# Mutational analysis of a nanobody designed against a chemoreceptor zinc-binding protein

The target was a chemoreceptor zinc-binding protein from Pseudomonadota, or possibly one domain of it.

Target sequence: MSAFFFQRINDHIQYLNRLQRALDKAEDFTCSTCHECKLGIWFDQEGKDEVTACGMDPQALAEPHTAFHDACFRALECRHAGDAAGERAAITEMYKHSNTLINLLMELDKAGQAKK

Starting nanobody, numbered sequentially along the chain: QVQLVESGGGSVQAGGSLRLSCAASGYTDSINVMGWFRQAPGKEREGVAALIRSRGTTYYADSVKGRFTVSLDNAKNTVYLQMNSLKPEDTALYYCAALKGLSIHIFSPSSYQYWGQGTQVTVSA

Predicted structure:
Amino acid sequence: MSAFFFQRINDHIQYLNRLQRALDKAEDFTCSTCHECKLGIWFDQEGKDEVTACGMDPQALAEPHTAFHDACFRALECRHAGDAAGERAAITEMYKHSNTLINLLMELDKAGQAKK
Amino acid sequence: QVQLVESGGGSVQAGGSLRLSCAASGYTDSINVMGWFRQAPGKEREGVAALIRSRGTTYYADSVKGRFTVSLDNAKNTVYLQMNSLKPEDTALYYCAALKGLSIHIFSPSSYQYWGQGTQVTVSA
């Protein structure tokens, strides 16, 4: 149980690192919807029940996760439009939602360990 | 899965026009980008035009700007490429491609998940 939530954190960090590297170096990257990343696939299939079993409303996790992917889309849309200020703002929102998401996953990991 | 079928290719003299169609079928709800690529013999596949469905935004290669127009019929899940003022260098196999997300490089072929079989466009001098 706990190793699974920690793996979700690692999956998200790897996604964020690939995106950051692409933004800095203009390397290729595709921003997915929240349903198509590893965390989202887990959430849609098994994660809602697992989050509930740990005492958390699944929507509390879903909201920052969706907001992260929406901000990723906005950042790339702003980049394509040549809107540098909009891109920077969207990237700031991405990191804000990412931090919220990671903190929630850490809480779930702790709850899962205590419940064992 | 998503299937893409191109049509509308053919032979035309320089200065002429053609309209290509790409019909998408299957699980198309999450398709966000539809693009056109082309490949001439002995050359690498290159991006021609792309449309981002979520914003209605279009992009064009410099070599086709002002001559080609990409558009979308959402009801039919069909993207069109109107090609005007055709030149012999436009001769190529034209491919439709689709992507569920949004790539940082809109004309990178490696970012696209679904591809059609292609339709031939031949422009005579």

All structures were computer models, and all effects on binding were predicted from them rather than measured.

## 1. S54T/L102H/S103H

In the nanobody's CDR2, S54 hydrogen-bonded to target E77. In CDR3, L102 paired backbones with target C31 and rested on L76, E77 and H80, while the S103 backbone bonded to H80. Mutating all three weakened the modelled interaction and left no reliable pose. Polar histidine may have suited the leucine's site poorly, but no mutation was tested separately.

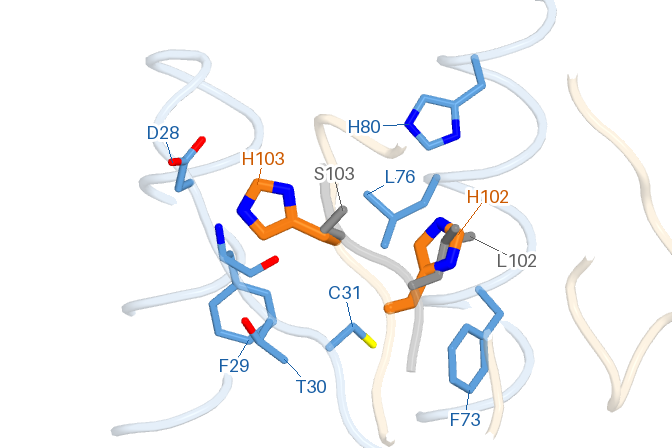
L102H/S103H near target F29, T30, C31, L76 and H80, with old side chains gray, new ones orange and target residues blue. Only one of the repeated predictions is pictured each time, with dashes for its possible hydrogen bonds; only those that persist from model to model count as bonds in the text.

## 2. N32R/I52L

Nanobody N32, in CDR1, only grazed target F73, and I52, in CDR2, only grazed H80. The modelled interaction grew stronger, and both mutations were kept. R32 now lay against F73, while L52 brushed E77 and nanobody S110 lost its hydrogen bond to target D28. Arginine's reach toward the aromatic ring plausibly helped, although the leucine may have contributed.

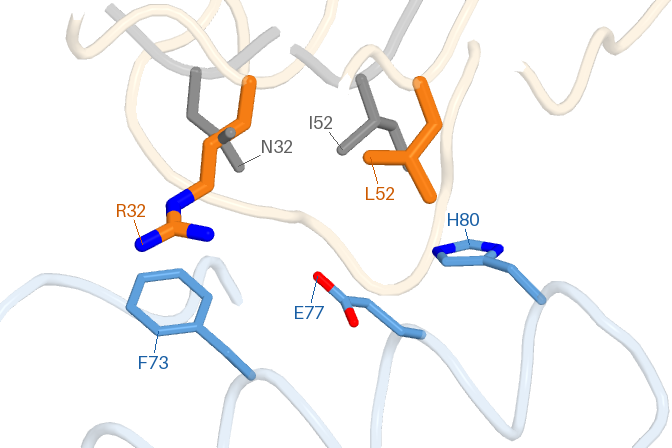
N32R/I52L beside target F73, E77 and H80.

## 3. L102V

Besides its backbone bond to C31, nanobody L102 now touched target F73, L76, E77 and H80. Valine strengthened the predicted interaction and was carried forward. It retained C31, F73 and L76 but drew back from E77 and H80, suggesting that a compact side chain fitted more comfortably against this helix.

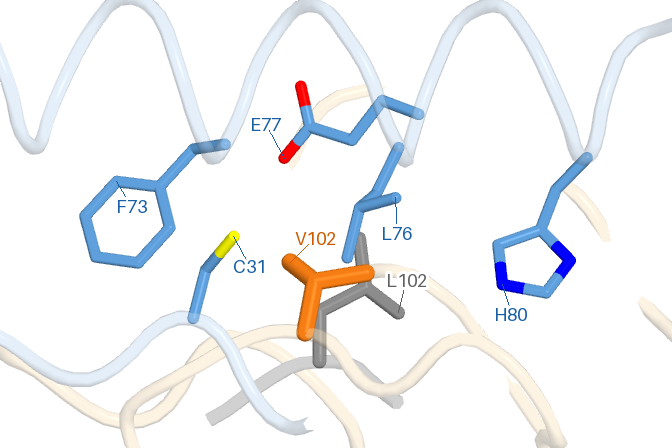
L102V among target C31, F73, L76, E77 and H80.

## 4. H105N

In CDR3, H105 bonded to the backbone of target A26, rested on D28 and bonded to it through its own backbone. Asparagine left the modelled interaction essentially unchanged and was not kept. N105 scarcely reached D28, but nanobody R55 gained contact with target A81 and a salt bridge to D83, and V102 touched E77. These gains may have offset the loss.

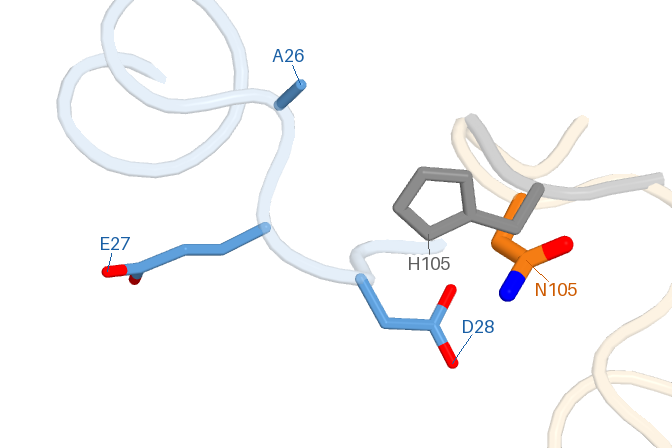
H105N beside target A26, E27 and D28.

## 5. L52W/Y59D/L99I

Nanobody L52 lay against target E77, Y59 in CDR2 against H80, and L99 in CDR3 against T30. Relative to the best design so far, the modelled interaction became much weaker, and no dependable pose emerged. Crowding by tryptophan or an added negative charge near the acidic E77 could have been responsible, but the effects were inseparable.

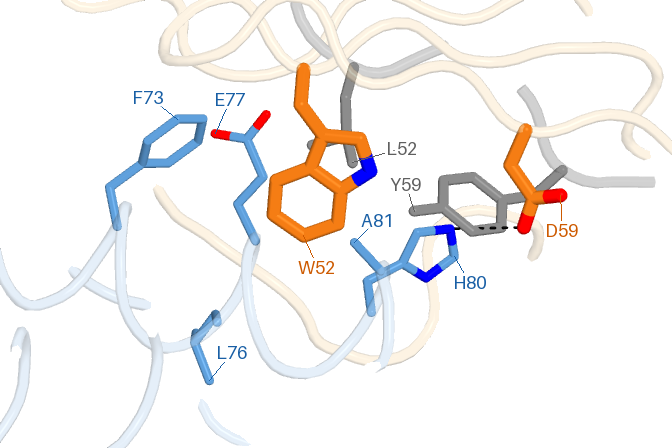
L52W/Y59D near target F73, L76, E77, H80 and A81.

## 6. Y59H/V102P

Nanobody Y59 rested on target H80, while V102 bonded to C31 and touched F73 and L76. The pair made little difference to the predicted interaction and was set aside. H59 stayed on H80 and bonded to its backbone, and P102 preserved valine's contacts, consistent with a site suited to compact nonpolar residues. Elsewhere, nanobody R55 gained target A81 and D83, while L99 lost T30 and S108 lost D28.

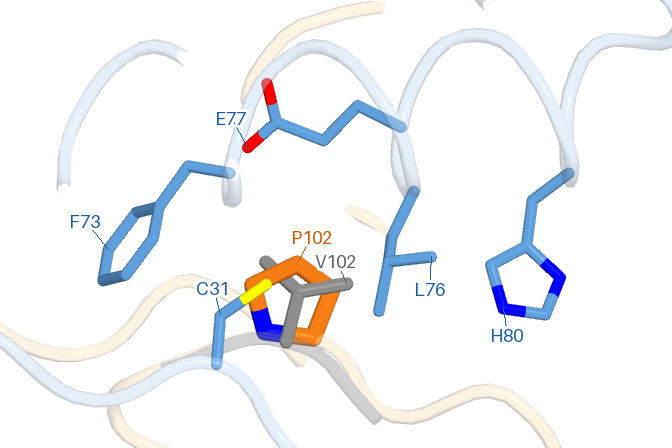
V102P among target C31, F73, L76, E77 and H80.

## 7. R32K/R55E

In the best design so far, R32 lay on target F73 and also formed a salt bridge with E77, whereas R55 in CDR2 only skimmed C78. The modelled interaction weakened sharply. K32 kept F73 but lost the salt bridge, and E55 made no stable contact. Both the lost charge pair and a glutamate facing an acidic surface were plausible causes.

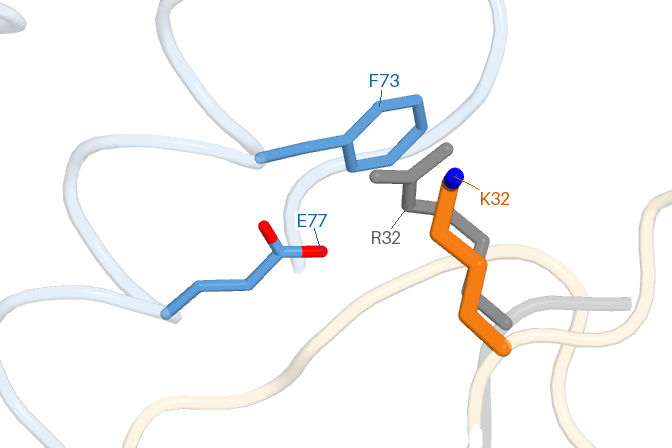
R32K beside target F73 and E77.

## 8. H105R

Nanobody H105, which engaged target A26 and D28, was replaced with arginine. Predicted strength held level, so histidine stayed. R105 kept the packing and backbone bond to D28 but lost A26, and formed no salt bridge despite its charge. As with asparagine, the bond to A26 appeared dispensable.

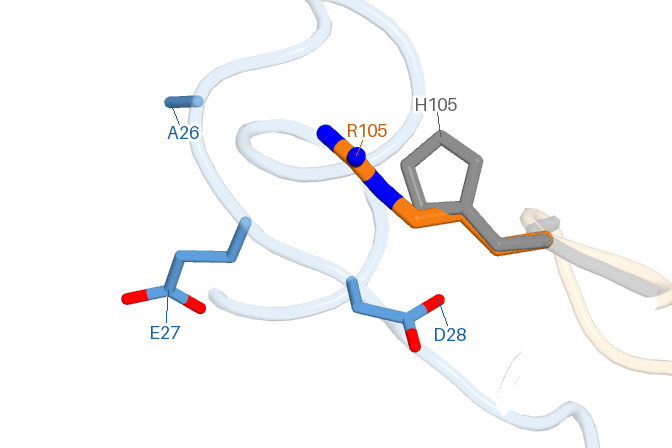
H105R beside target A26, E27 and D28.

## 9. R32M/K100R/I104W

Nanobody R32 engaged target F73 and E77, and K100 in CDR3 formed a salt bridge with E36. Further along that loop, I104 nestled among target A22, E27, F29 and L76 and paired backbones with F29. The modelled interaction was far weaker, with no credible pose. Tryptophan may have overfilled the isoleucine's niche, and methionine could not pair with E77, but neither explanation was tested alone.

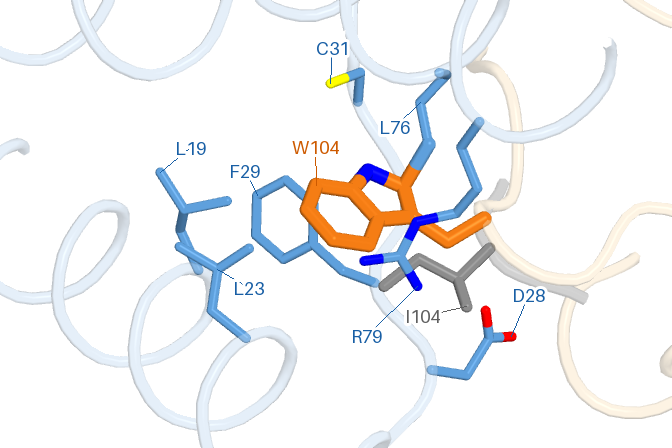
I104W among target L19, L23, D28, F29, L76 and R79.

## 10. R32G

This variant removed only the side chain of nanobody R32, which spanned target F73 and E77. A large drop in the predicted interaction followed. G32 made no lasting contact, and in CDR3, V102 lost target F73, L99 lost T30 and S108 lost D28. Arginine therefore seemed both to grip the helix and to help seat the neighbouring loop.

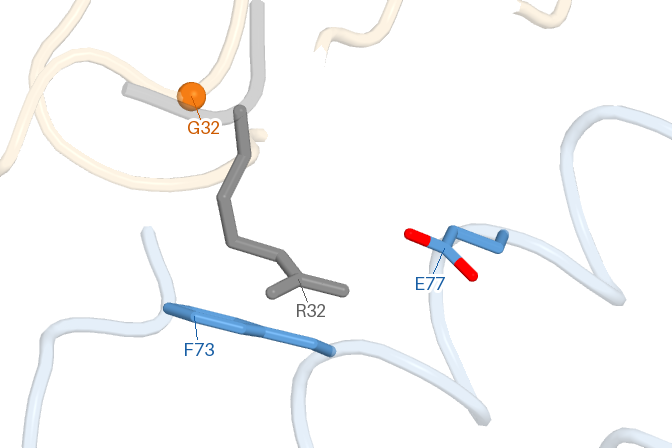
R32G beside target F73 and E77.

## 11. L52D/R55L

Within CDR2, L52 touched target E77 and R55 lay at the fringe of C78. This combination made the modelled interaction much weaker and gave no trustworthy pose. It added a negative charge and removed a positive one near target E77 and D83, so an electrostatic mismatch was a likely, though unisolated, cause.

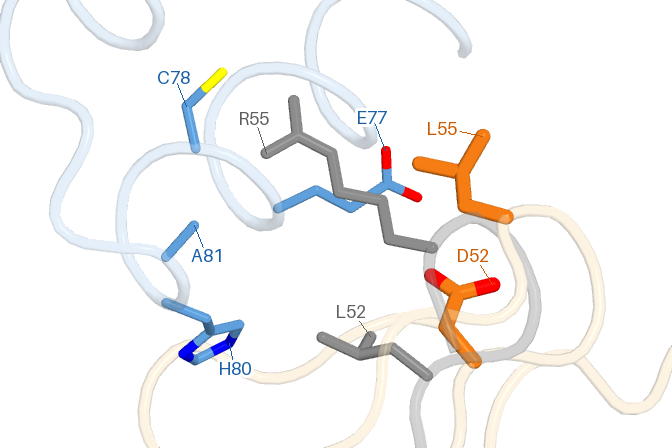
L52D/R55L near target E77, C78, H80 and A81.

## 12. I106L

Nanobody I106, in CDR3, rested against target H80. With leucine, the modelled interaction became stronger, and this variant became the best design so far. L106 touched the same histidine, so the contacts did not explain the gain. Its different branching may have fitted the ring better.

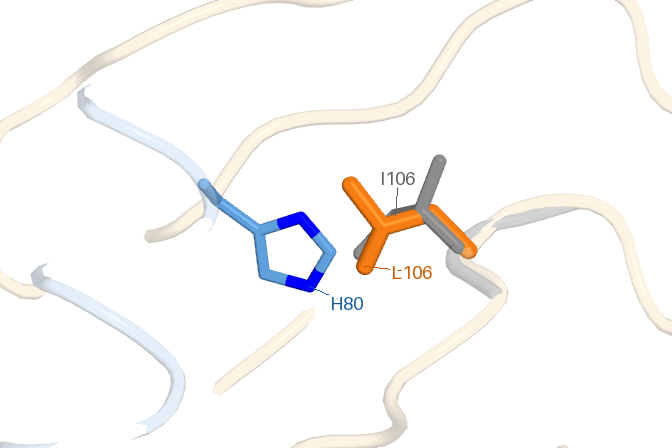
I106L beside target H80.

## 13. L99N

Nanobody L99 made nonpolar contact with target T30. Asparagine weakened the predicted interaction and was discarded. N99 hardly reached T30, and although nanobody S103 gained a hydrogen bond to that threonine, R32 lost its salt bridge to target E77. Leucine's packing probably helped hold the surrounding interface in place.

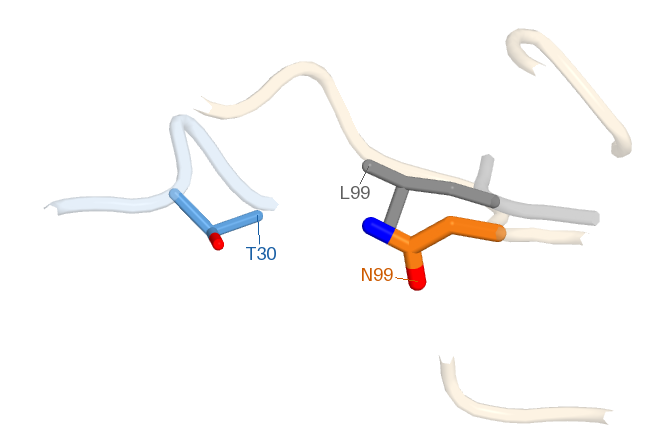
L99N beside target T30.

## 14. Y59N

By this stage, nanobody Y59 both covered target H80 and bonded to its backbone. The modelled interaction was about as strong with asparagine, and tyrosine was retained. N59 largely withdrew, but nanobody T57 met H80 and R55 settled against target A81 and D83, while S111 lost its bond to D28. Neighbouring CDR2 residues apparently could compensate for the ring.

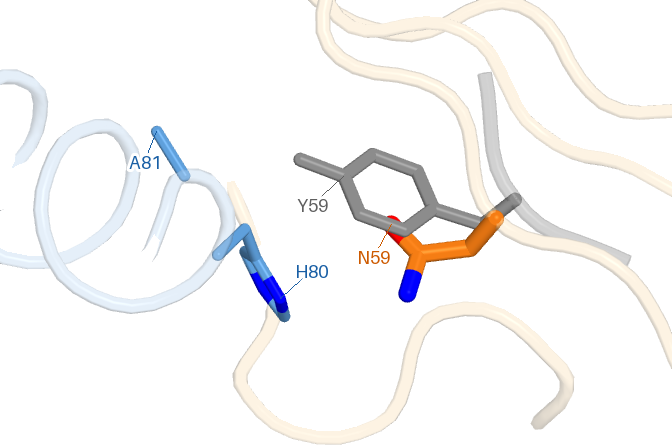
Y59N beside target H80 and A81.

## 15. V102L

This reversion restored leucine where nanobody V102 bonded to target C31 and touched F73, L76 and E77. The modelled interaction fell steeply from that of the best design so far. L102 had the same partners, so contacts alone offered no explanation. Together with the earlier gain from valine and the tolerance of proline, the result suggested limited room here.

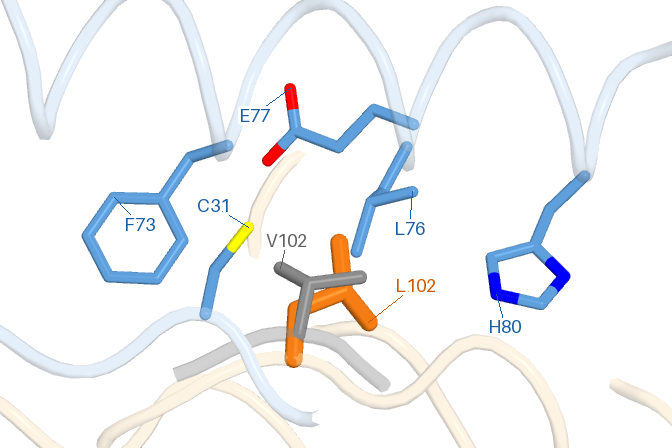
V102L among target C31, F73, L76, E77 and H80.

## 16. Y59F/L106D

Nanobody Y59 and L106 both lay against target H80, with the tyrosine also bonding to its backbone. Changing both greatly weakened the predicted interaction. F59 kept the packing without the bond, and D106 exchanged packing for a hydrogen bond to H80. Nanobody I104 also stopped packing against target F29, S111 switched from D28 to T30, and R55 gained A81. Since Y59N had been tolerated, the aspartate was the likelier cause.

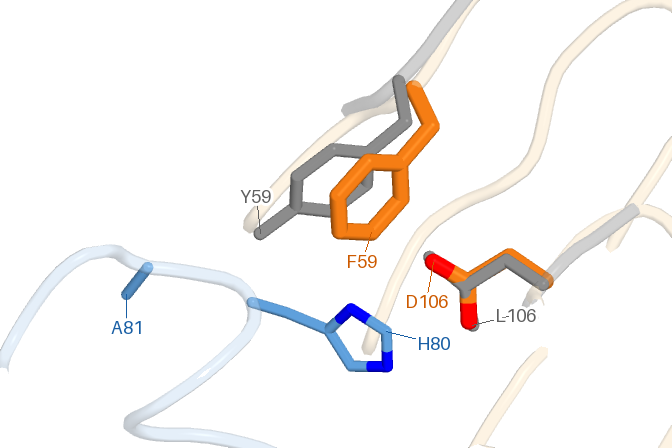
Y59F/L106D beside target H80 and A81.

## 17. L106G

Here the side chain of nanobody L106, which rested on target H80, was removed on its own. The modelled interaction was again far weaker. G106 had no steady contact, and nanobody S111 shifted its bond from target D28 to T30. Position 106 evidently benefited from nonpolar bulk against H80, although glycine may also have loosened the loop.

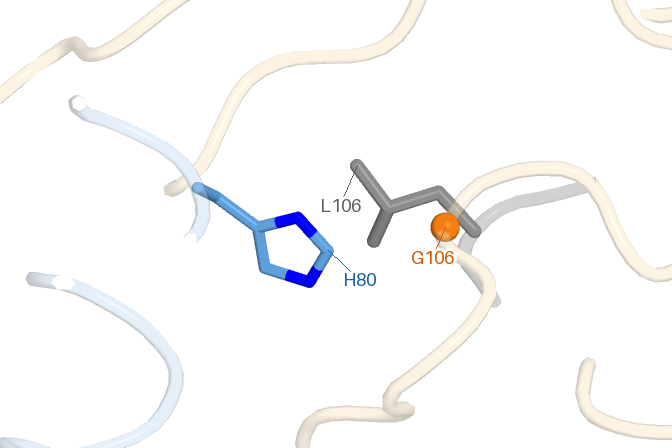
L106G beside target H80.

## 18. H105N/S108N/S111N

In CDR3, H105 engaged target A26 and D28, while S108 and S111 each hydrogen-bonded to D28. The three asparagines strengthened the modelled interaction and were kept. N105 lost A26 but held D28 through packing and its backbone, N108 bonded to D28, and N111 bridged D28 and T30. The longer amide side chains may have reached this polar loop better. H105N alone had been neutral in an earlier background, and no single mutation could be credited.

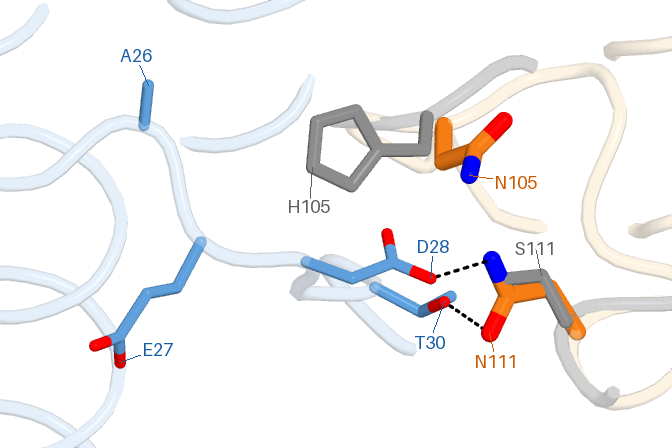
H105N/S111N near target A26, E27, D28 and T30.

## The final design and the target's preferences

The best design overall carried N32R/I52L/L102V/H105N/I106L/S108N/S111N. Its modelled interaction was far stronger than that of the starting nanobody, and its interface was predicted with confidence.

Final sequence: QVQLVESGGGSVQAGGSLRLSCAASGYTDSIRVMGWFRQAPGKEREGVAALLRSRGTTYYADSVKGRFTVSLDNAKNTVYLQMNSLKPEDTALYYCAALKGVSINLFNPSNYQYWGQGTQVTVSA

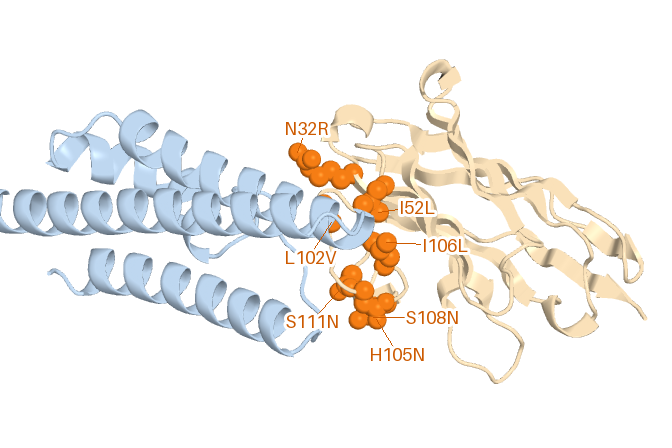
The final complex, with the target pale blue, the nanobody pale orange and side chains that differ from the start as orange spheres.

Against the target helix bearing F73, L76, E77 and H80, the predictions favored three nanobody residues most clearly: arginine at 32 to cover F73 and pair with E77, a compact valine at 102, and leucine at 106 against H80. Along the adjoining target loop, V102 and I104 paired backbones with C31 and F29, leucine at 99 was preferred to asparagine against T30, and asparagines at 105, 108 and 111 were favored as a group around D28 and T30. Nanobody positions 59 and 105 tolerated some substitution.

The predictions argued against glycine at 32 or 106 and against lengthening valine 102 to leucine. Acidic residues in CDR2 or at 106, and tryptophan at 52 or 104, also appeared unfavorable, although these were tested only alongside other mutations.